Student: How does an antibody grip a site where acidic side chains surround exposed hydrophobic ones, with arginines nearby? That is the problem posed by UPF0125 protein F4219_06165, from a Gammaproteobacteria bacterium.

Target sequence: MRVNVVYAVVGQAWEVDLECPTGTRVIEAVELALEENEFKEVELKGEETFAVWNEVVRRSHVLQDGDRLEILRDLVVSPMERRRMYAKLNKPDPD

Starting antibody Fv: VH: QVQLVETGGGLVQPGGSLRLSCEASEISLSKFNMTWVRQAPGKGLEWVSLITTSGDTFLSDSLKGRFTVSRDNSKNTMNLEMNSLRAGDTAVYYCARSLNLRNAPLTVWGQGTTVTVSS VL: AIQLTQSPSSLSASVGDRVTITCQATHDIDDYLNWYQQKPGKAPKLLIYDANNLKTGVPSRFSGSGFGTTFTFTISSLQPEDIATYFCHQDYNNPSIFGPGTKVEIK

Predicted starting complex, target first:
Amino acid sequence: MRVNVVYAVVGQAWEVDLECPTGTRVIEAVELALEENEFKEVELKGEETFAVWNEVVRRSHVLQDGDRLEILRDLVVSPMERRRMYAKLNKPDPD
Amino acid sequence: QVQLVETGGGLVQPGGSLRLSCEASEISLSKFNMTWVRQAPGKGLEWVSLITTSGDTFLSDSLKGRFTVSRDNSKNTMNLEMNSLRAGDTAVYYCARSLNLRNAPLTVWGQGTTVTVSS
Amino acid sequence: AIQLTQSPSSLSASVGDRVTITCQATHDIDDYLNWYQQKPGKAPKLLIYDANNLKTGVPSRFSGSGFGTTFTFTISSLQPEDIATYFCHQDYNNPSIFGPGTKVEIK
């Protein structure tokens, strides 16, 4: 299947097209993308947000053919918005 | 396909020193967190050390003061310097790679290099 | 540091049997628990990450579950090529720790 991967910071972005197995997850596609020449200058900082079709996704999200995966660094969100995003994506139940 | 290769293993007397190296064939190791894991004969996996993309190092408490992990970006290697070796350090030593993300698994492993500490 | 235990330490089962391995952590590690397979004389291989995510290319007979301190690894129908030692691994914090392993054999 084909996936387009974008790494974006303020004012700069890198892009690569991947051919990967069906069922590939976000974190696996990120690792494959970092091996490509188009990403030679890309370094993860450990705080990146992942999005597909403008929706934030977990690193375990299964990609579909033709997906555009965005790896976003230095995203500025309100503390309330950030807490909602992580609660929705990272925890089944806060208690 | 990315391959990791460990070198520098061998037979050494107690109190001796060895330097292990890990290198990759197709990519810069500096973009990844790198881990040493060892396995004594017939035993389980034991975490030895981590070096992060920023160069921060972490070592097993029992190995601090005897082992040092480092990265040489000019040679594209991660290294493990082992001093004051003991019989208990006899193991296969693997290098392994992970993304620089919070809590990333070890996704690529080398074949291992054998260190034997014996008179 | 966080410690892991595995149960059983070894098992012997027939081809086609369902096999279950349990991993226990001394501290809550959310879902930051991975499973590796090591065949004799080979390096470990990642099968499952984040408790229940099957790595691409791993057969669907492998599965994982759990959250917090108790985790389960299952082979739904044991095959001859599944003879290996299976390790759980926490990457919640440093130092990351491996479980002691479970040796799986065919009887």

Tutor: It has to cover the greasy surface while finding partners for the charges. The structures and binding effects here, however believable, are computed rather than measured. Numbering is sequential along each chain; antibody residues are marked heavy or light, and all others are the target's.

Student: What does the first round, heavy G55D/R102P, do?

Tutor: The predicted effect is positive, making this the running best. Heavy Pro102 keeps the arginine's backbone hydrogen bond to target Arg59 and adds packing against Gly46. Proline may stiffen the CDR-H3 loop, and it removes a positive charge near Arg59. Heavy 55 has no lasting contact either way, but the two replacements share the credit.

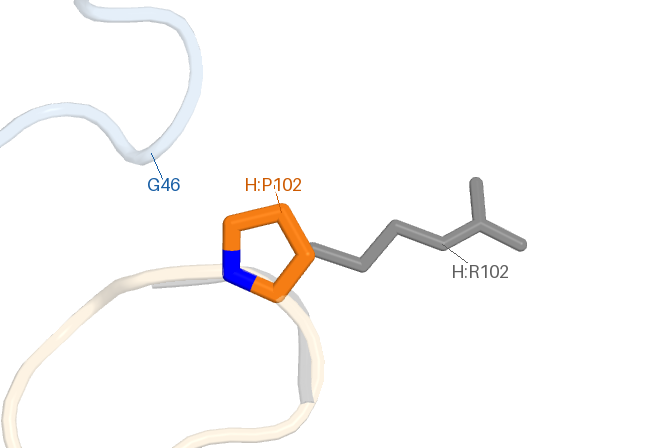
Heavy R102P beside target Gly46, with the old side chain gray, the new one orange and target residues blue. In every panel, a dashed line is a polar contact in that particular model; a bond that most other predictions lack is treated as absent in the text.

Student: And heavy T53N/L99Y on that design?

Tutor: Strongly negative in the prediction, with no reliable pose. Heavy Thr53 only grazes Leu44, whereas heavy Leu99 nestles among Ile27, Val30, Glu31 and Leu44. Tyrosine may be too bulky for that space.

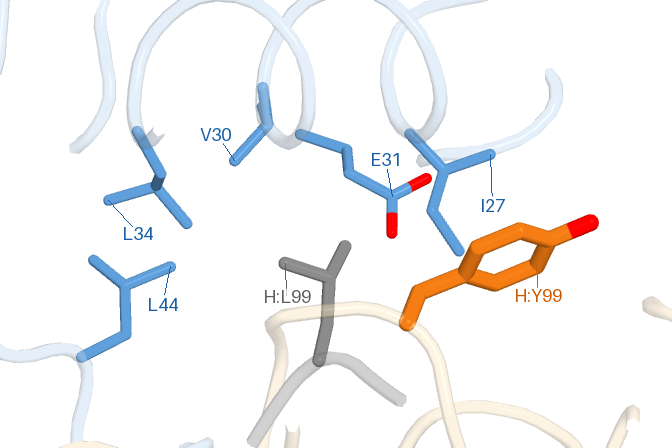
Heavy L99Y with target Ile27, Val30, Glu31, Leu34 and Leu44.

Student: What about heavy S30T/T53E?

Tutor: The predicted effect is negative. Heavy 30 loses a faint touch on Glu43, and heavy Glu53 brings its own negative charge close to that same glutamate. Repulsion is a likely cause.

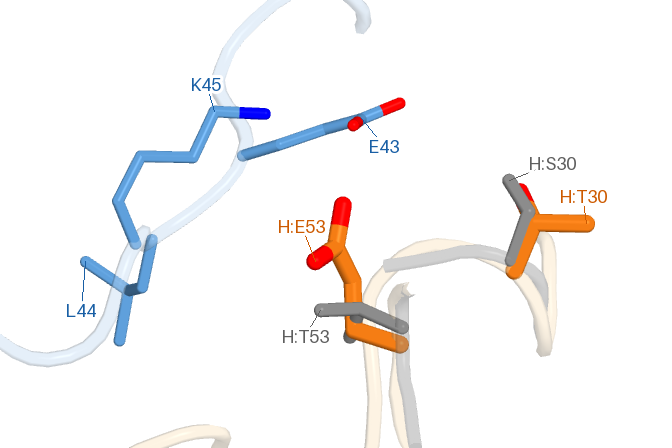
Heavy S30T/T53E near target Glu43, Leu44 and Lys45.

Student: How does heavy T53G/P105I fare?

Tutor: It has a large negative predicted effect. Heavy Gly53 no longer reaches Leu44, and heavy 105 trades a brush with Ile27 for packing on Arg59. The pose shifts: the light chain gains contacts, but heavy Leu101 leaves Ile27 and heavy Lys31 stops packing on Leu34. The proline may help hold the loop in shape.

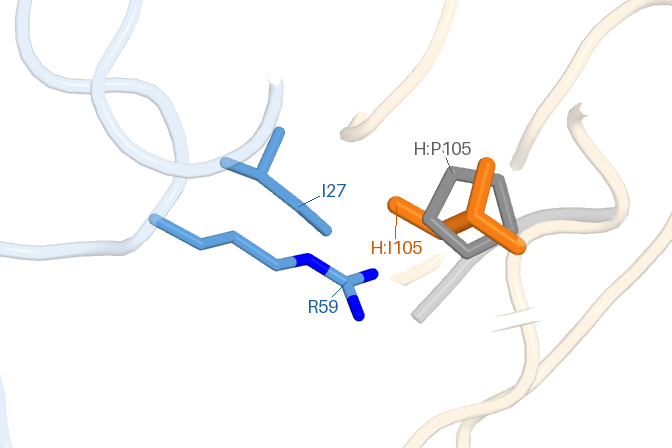
Heavy P105I with target Ile27 and Arg59, the old binder laid onto the new pose.

Student: Suppose heavy S28K comes with light Y92E.

Tutor: The prediction is positive, and both carry forward into the running best. Neither position contacts the target consistently, before or after, so contacts don't explain the gain.

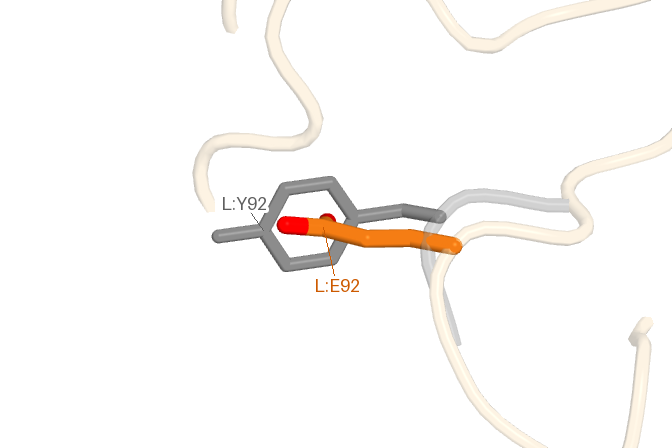
Light Y92E, with no target residue close enough to draw.

Student: What follows from heavy N100T with light D50Y?

Tutor: A strongly negative predicted effect. Heavy Thr100 keeps the backbone-to-backbone hydrogen bond with Gly46, but merely packs on Leu44, whose backbone the asparagine hydrogen-bonds. Light Tyr50 replaces a salt bridge to Arg59 with a hydrogen bond and packing, and also lies against Ile27, which heavy Leu101 leaves. The added packing seems a poor substitute for what is lost.

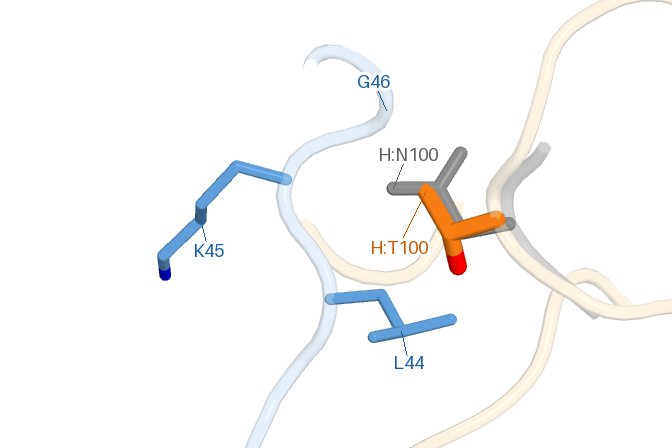
Heavy N100T beside target Leu44, Lys45 and Gly46.

Student: And heavy N100S with light T56N?

Tutor: This one is predicted to be negative. Heavy Ser100 holds Gly46 but loses the bond to Leu44's backbone, perhaps being too short. Light Asn56 still rests on Pro21, but exchanges the threonine's hydrogen bonds with Glu28 for one with Thr24. Either loss could matter.

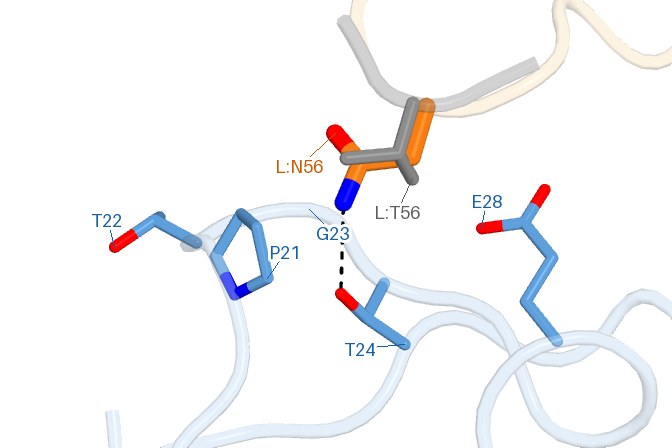
Light T56N among target Pro21, Thr22, Gly23, Thr24 and Glu28.

Student: What happens with heavy N100Q/N103S?

Tutor: The predicted effect is negative. Heavy Ser103 preserves the backbone bond to Arg59. Heavy Gln100 keeps Gly46 and leans on Leu44 and Lys45, yet also misses Leu44's backbone. That suggests asparagine places its amide at just the distance needed.

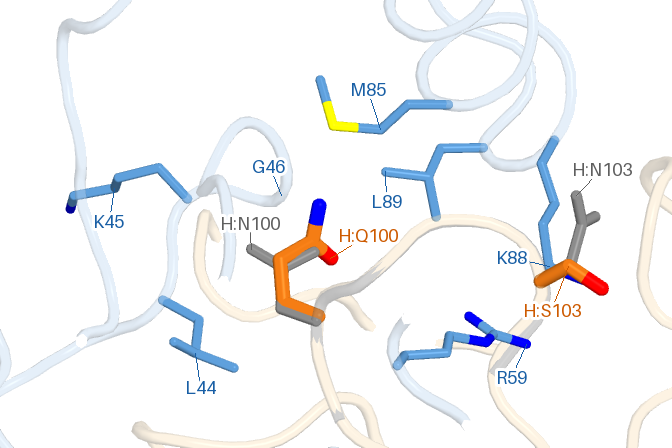
Heavy N100Q/N103S with target Leu44, Lys45, Gly46 and Arg59 among the residues drawn, the old binder laid onto the new pose.

Student: How about light Y32L/T56V?

Tutor: The predicted effect is neutral, so the running best stays. Light 32 gives up a marginal contact with Arg59. Light Val56, shaped like threonine, loses the side-chain hydrogen bond to Glu28 but keeps the backbone one, and packs against Pro21, Gly23, Thr24 and Glu28. Packing may make up for the missing hydroxyl.

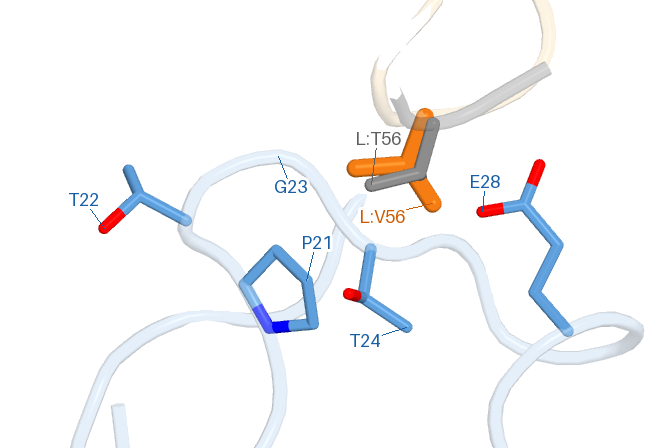
Light T56V against target Pro21, Thr22, Gly23, Thr24 and Glu28.

Student: What does heavy K28T/F32A give?

Tutor: A large negative effect is predicted. Heavy Thr28 gains hydrogen bonds to Glu35, but heavy Ala32 cannot reach Leu34 as the phenylalanine does. Heavy Val2 and heavy Thr107 also lose their packing on Glu35 and Glu31, respectively. Removing the ring probably loosens the hold on this helix.

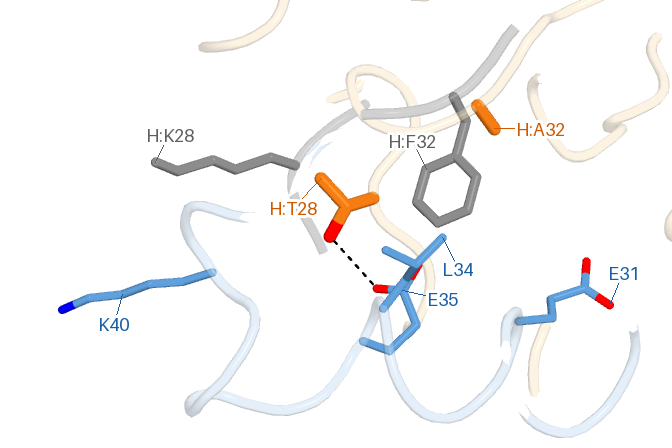
Heavy K28T/F32A with target Glu31, Leu34, Glu35 and Lys40.

Student: And heavy N100Y/L101V?

Tutor: The prediction is strongly negative, and no trustworthy pose emerges. In the running best, heavy Asn100 bonds to the target's backbone while heavy Leu101 fits against Ile27, Leu44 and Phe50. Tyrosine lacks the amide, and valine may fall short of that hydrophobic patch.

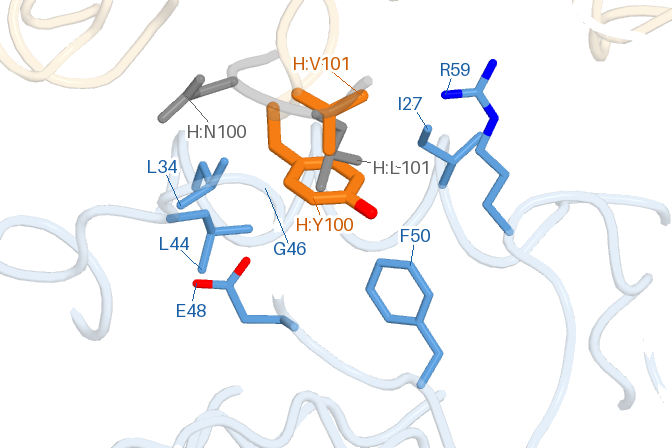
Heavy N100Y/L101V with target Ile27, Leu34, Leu44, Gly46, Glu48, Phe50 and Arg59.

Student: Where does light D31N/N52T lead?

Tutor: To a positive predicted effect and a new running best. Neither position has a stable target contact before or after, but light Lys55 gains a salt bridge to Glu28. Any benefit is presumably indirect, perhaps helped by removing a negative charge while facing an acidic target.

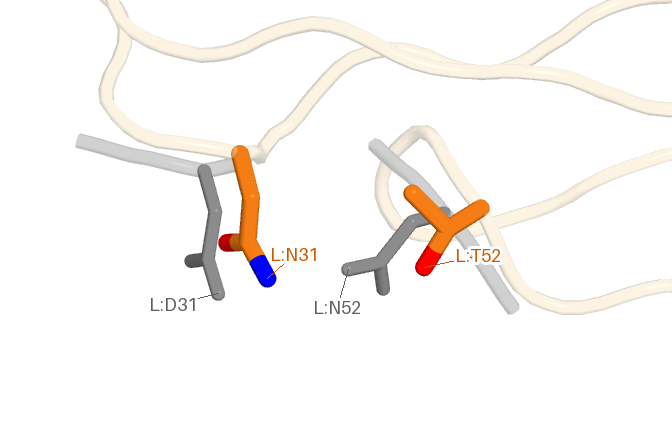
Light D31N/N52T, with no target residue near enough to show.

Student: What of heavy I27F/R97G?

Tutor: Its predicted effect is strongly negative, leaving the pose uncertain. Heavy Ile27 packs on Glu35, and heavy Arg97 forms salt bridges with Glu31 and Glu35. Glycine removes the charge that complements those acids, a plausible cause, though the phenylalanine may contribute.

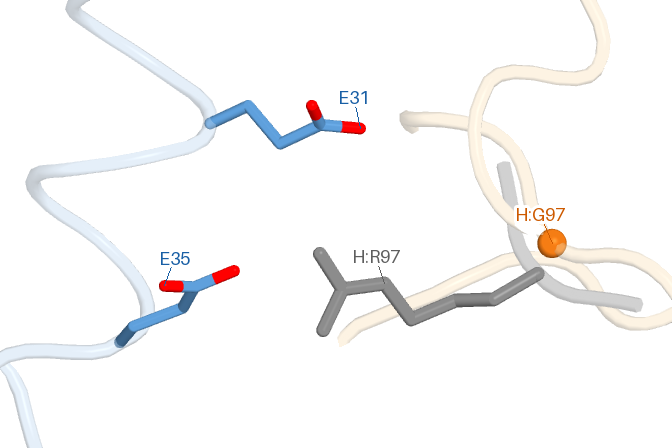
Heavy R97G opposite target Glu31 and Glu35.

Student: And heavy I27M/L101G?

Tutor: Predicted to be strongly negative, without a dependable pose. Methionine alters the side chain lying against Glu35, while glycine leaves nothing to cover target Ile27, Leu44 and Phe50. Both rounds that shrink heavy Leu101 lose the pose, although each includes another replacement.

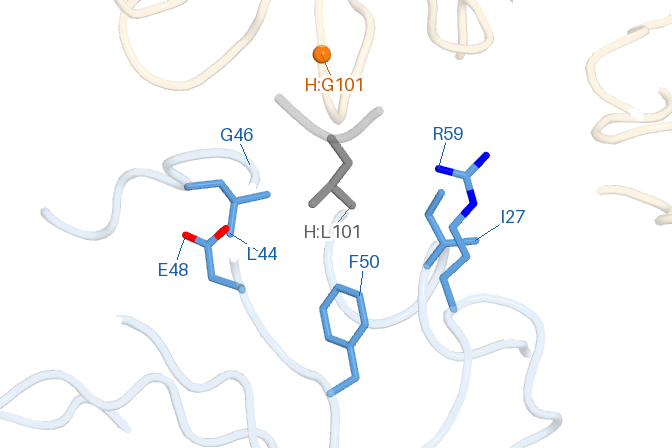
Heavy L101G with target Ile27, Leu44, Gly46, Glu48, Phe50 and Arg59, the variant laid onto the earlier design's pose.

Student: How does heavy L99F with light N53D turn out?

Tutor: The predicted effect is large and negative, and the pose cannot be placed with confidence. Light Asn53 packs on Arg25, where an acid might seem welcome. At heavy 99, however, phenylalanine echoes the tyrosine result, suggesting that a ring crowds the space beside Val30 and Leu44.

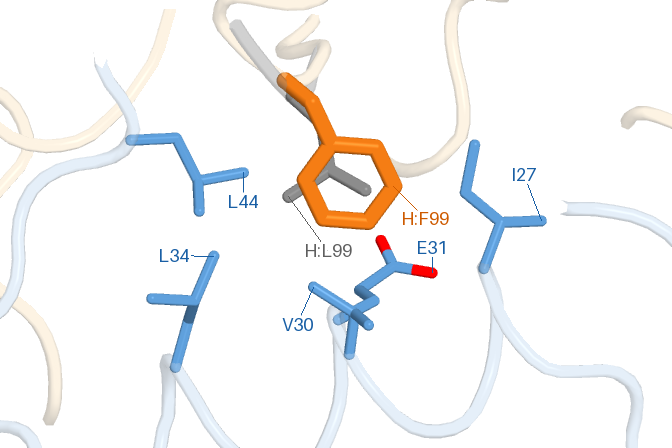
Heavy L99F among target Ile27, Val30, Glu31, Leu34 and Leu44.

Student: What about heavy K28P with light D91N?

Tutor: The predicted effect is neutral, and neither is kept. Heavy Lys28 now just skims Lys40 and Glu41, and proline drops that contact. Light 91 stays out of steady contact, so little changes at the interface.

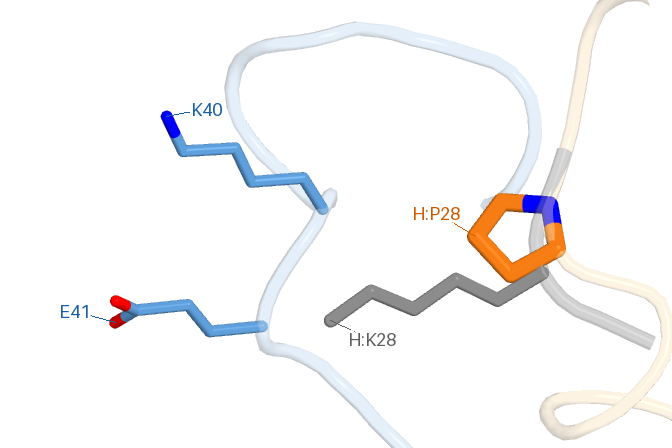
Heavy K28P near target Lys40 and Glu41.

Student: And heavy K28F with light D50R?

Tutor: The prediction is strongly negative. Heavy Phe28 hardly meets Lys40, but light Arg50 turns the salt bridge with Arg59 into a meeting of positive charges. Heavy Asn103 loses its bond to Arg59, and light Lys55 its bridge to Glu28. Since heavy 28 appears to tolerate proline, the charge reversal is the likelier cause.

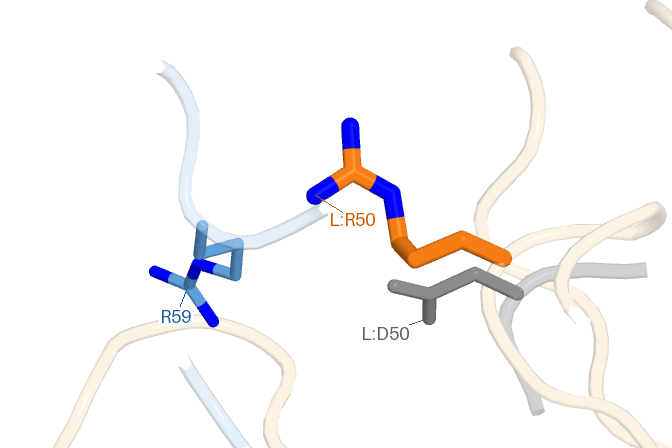
Light D50R facing target Arg59.

Student: Which design is best overall?

Tutor: The one carrying heavy S28K/G55D/R102P and light D31N/N52T/Y92E. Its predicted effect relative to the start is strongly positive, with a confidently modelled interface.

Final sequence: VH: QVQLVETGGGLVQPGGSLRLSCEASEIKLSKFNMTWVRQAPGKGLEWVSLITTSDDTFLSDSLKGRFTVSRDNSKNTMNLEMNSLRAGDTAVYYCARSLNLPNAPLTVWGQGTTVTVSS VL: AIQLTQSPSSLSASVGDRVTITCQATHDIDNYLNWYQQKPGKAPKLLIYDATNLKTGVPSRFSGSGFGTTFTFTISSLQPEDIATYFCHQDENNPSIFGPGTKVEIK

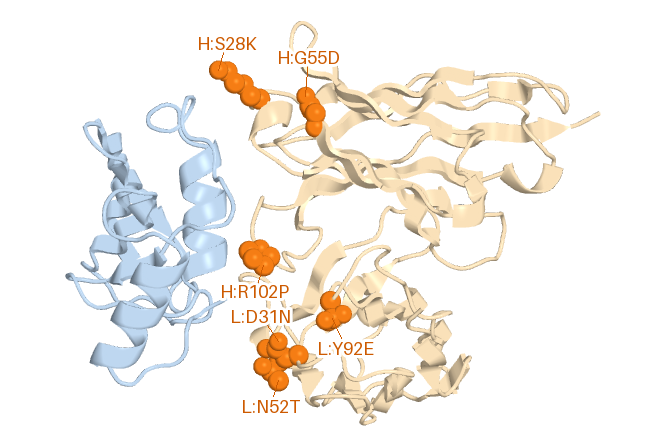
The final complex, with the target pale blue, the binder pale orange and side chains that differ from the start as orange spheres.

Student: So what does this target want from a binder?

Tutor: The predictions favor leucines at heavy 99 and 101 over the patch formed by Ile27, Val30, Leu44 and Phe50, with heavy Asn100 between them bonding to the backbone of Leu44 and Gly46. They favor heavy Phe32 on Leu34, prolines at heavy 102 and 105, and matched charges: heavy Arg97 for Glu31 and Glu35, light Asp50 for Arg59, and light Lys55 for Glu28. Light 56 appears to accept threonine or valine.

They disfavor rings at heavy 99, smaller side chains at heavy 32 or 101, and like charges facing Glu43 or Arg59. Because the replacements come in pairs, these individual preferences are inferences. The predicted gains come from keeping the central side-chain contacts intact while changing residues around them.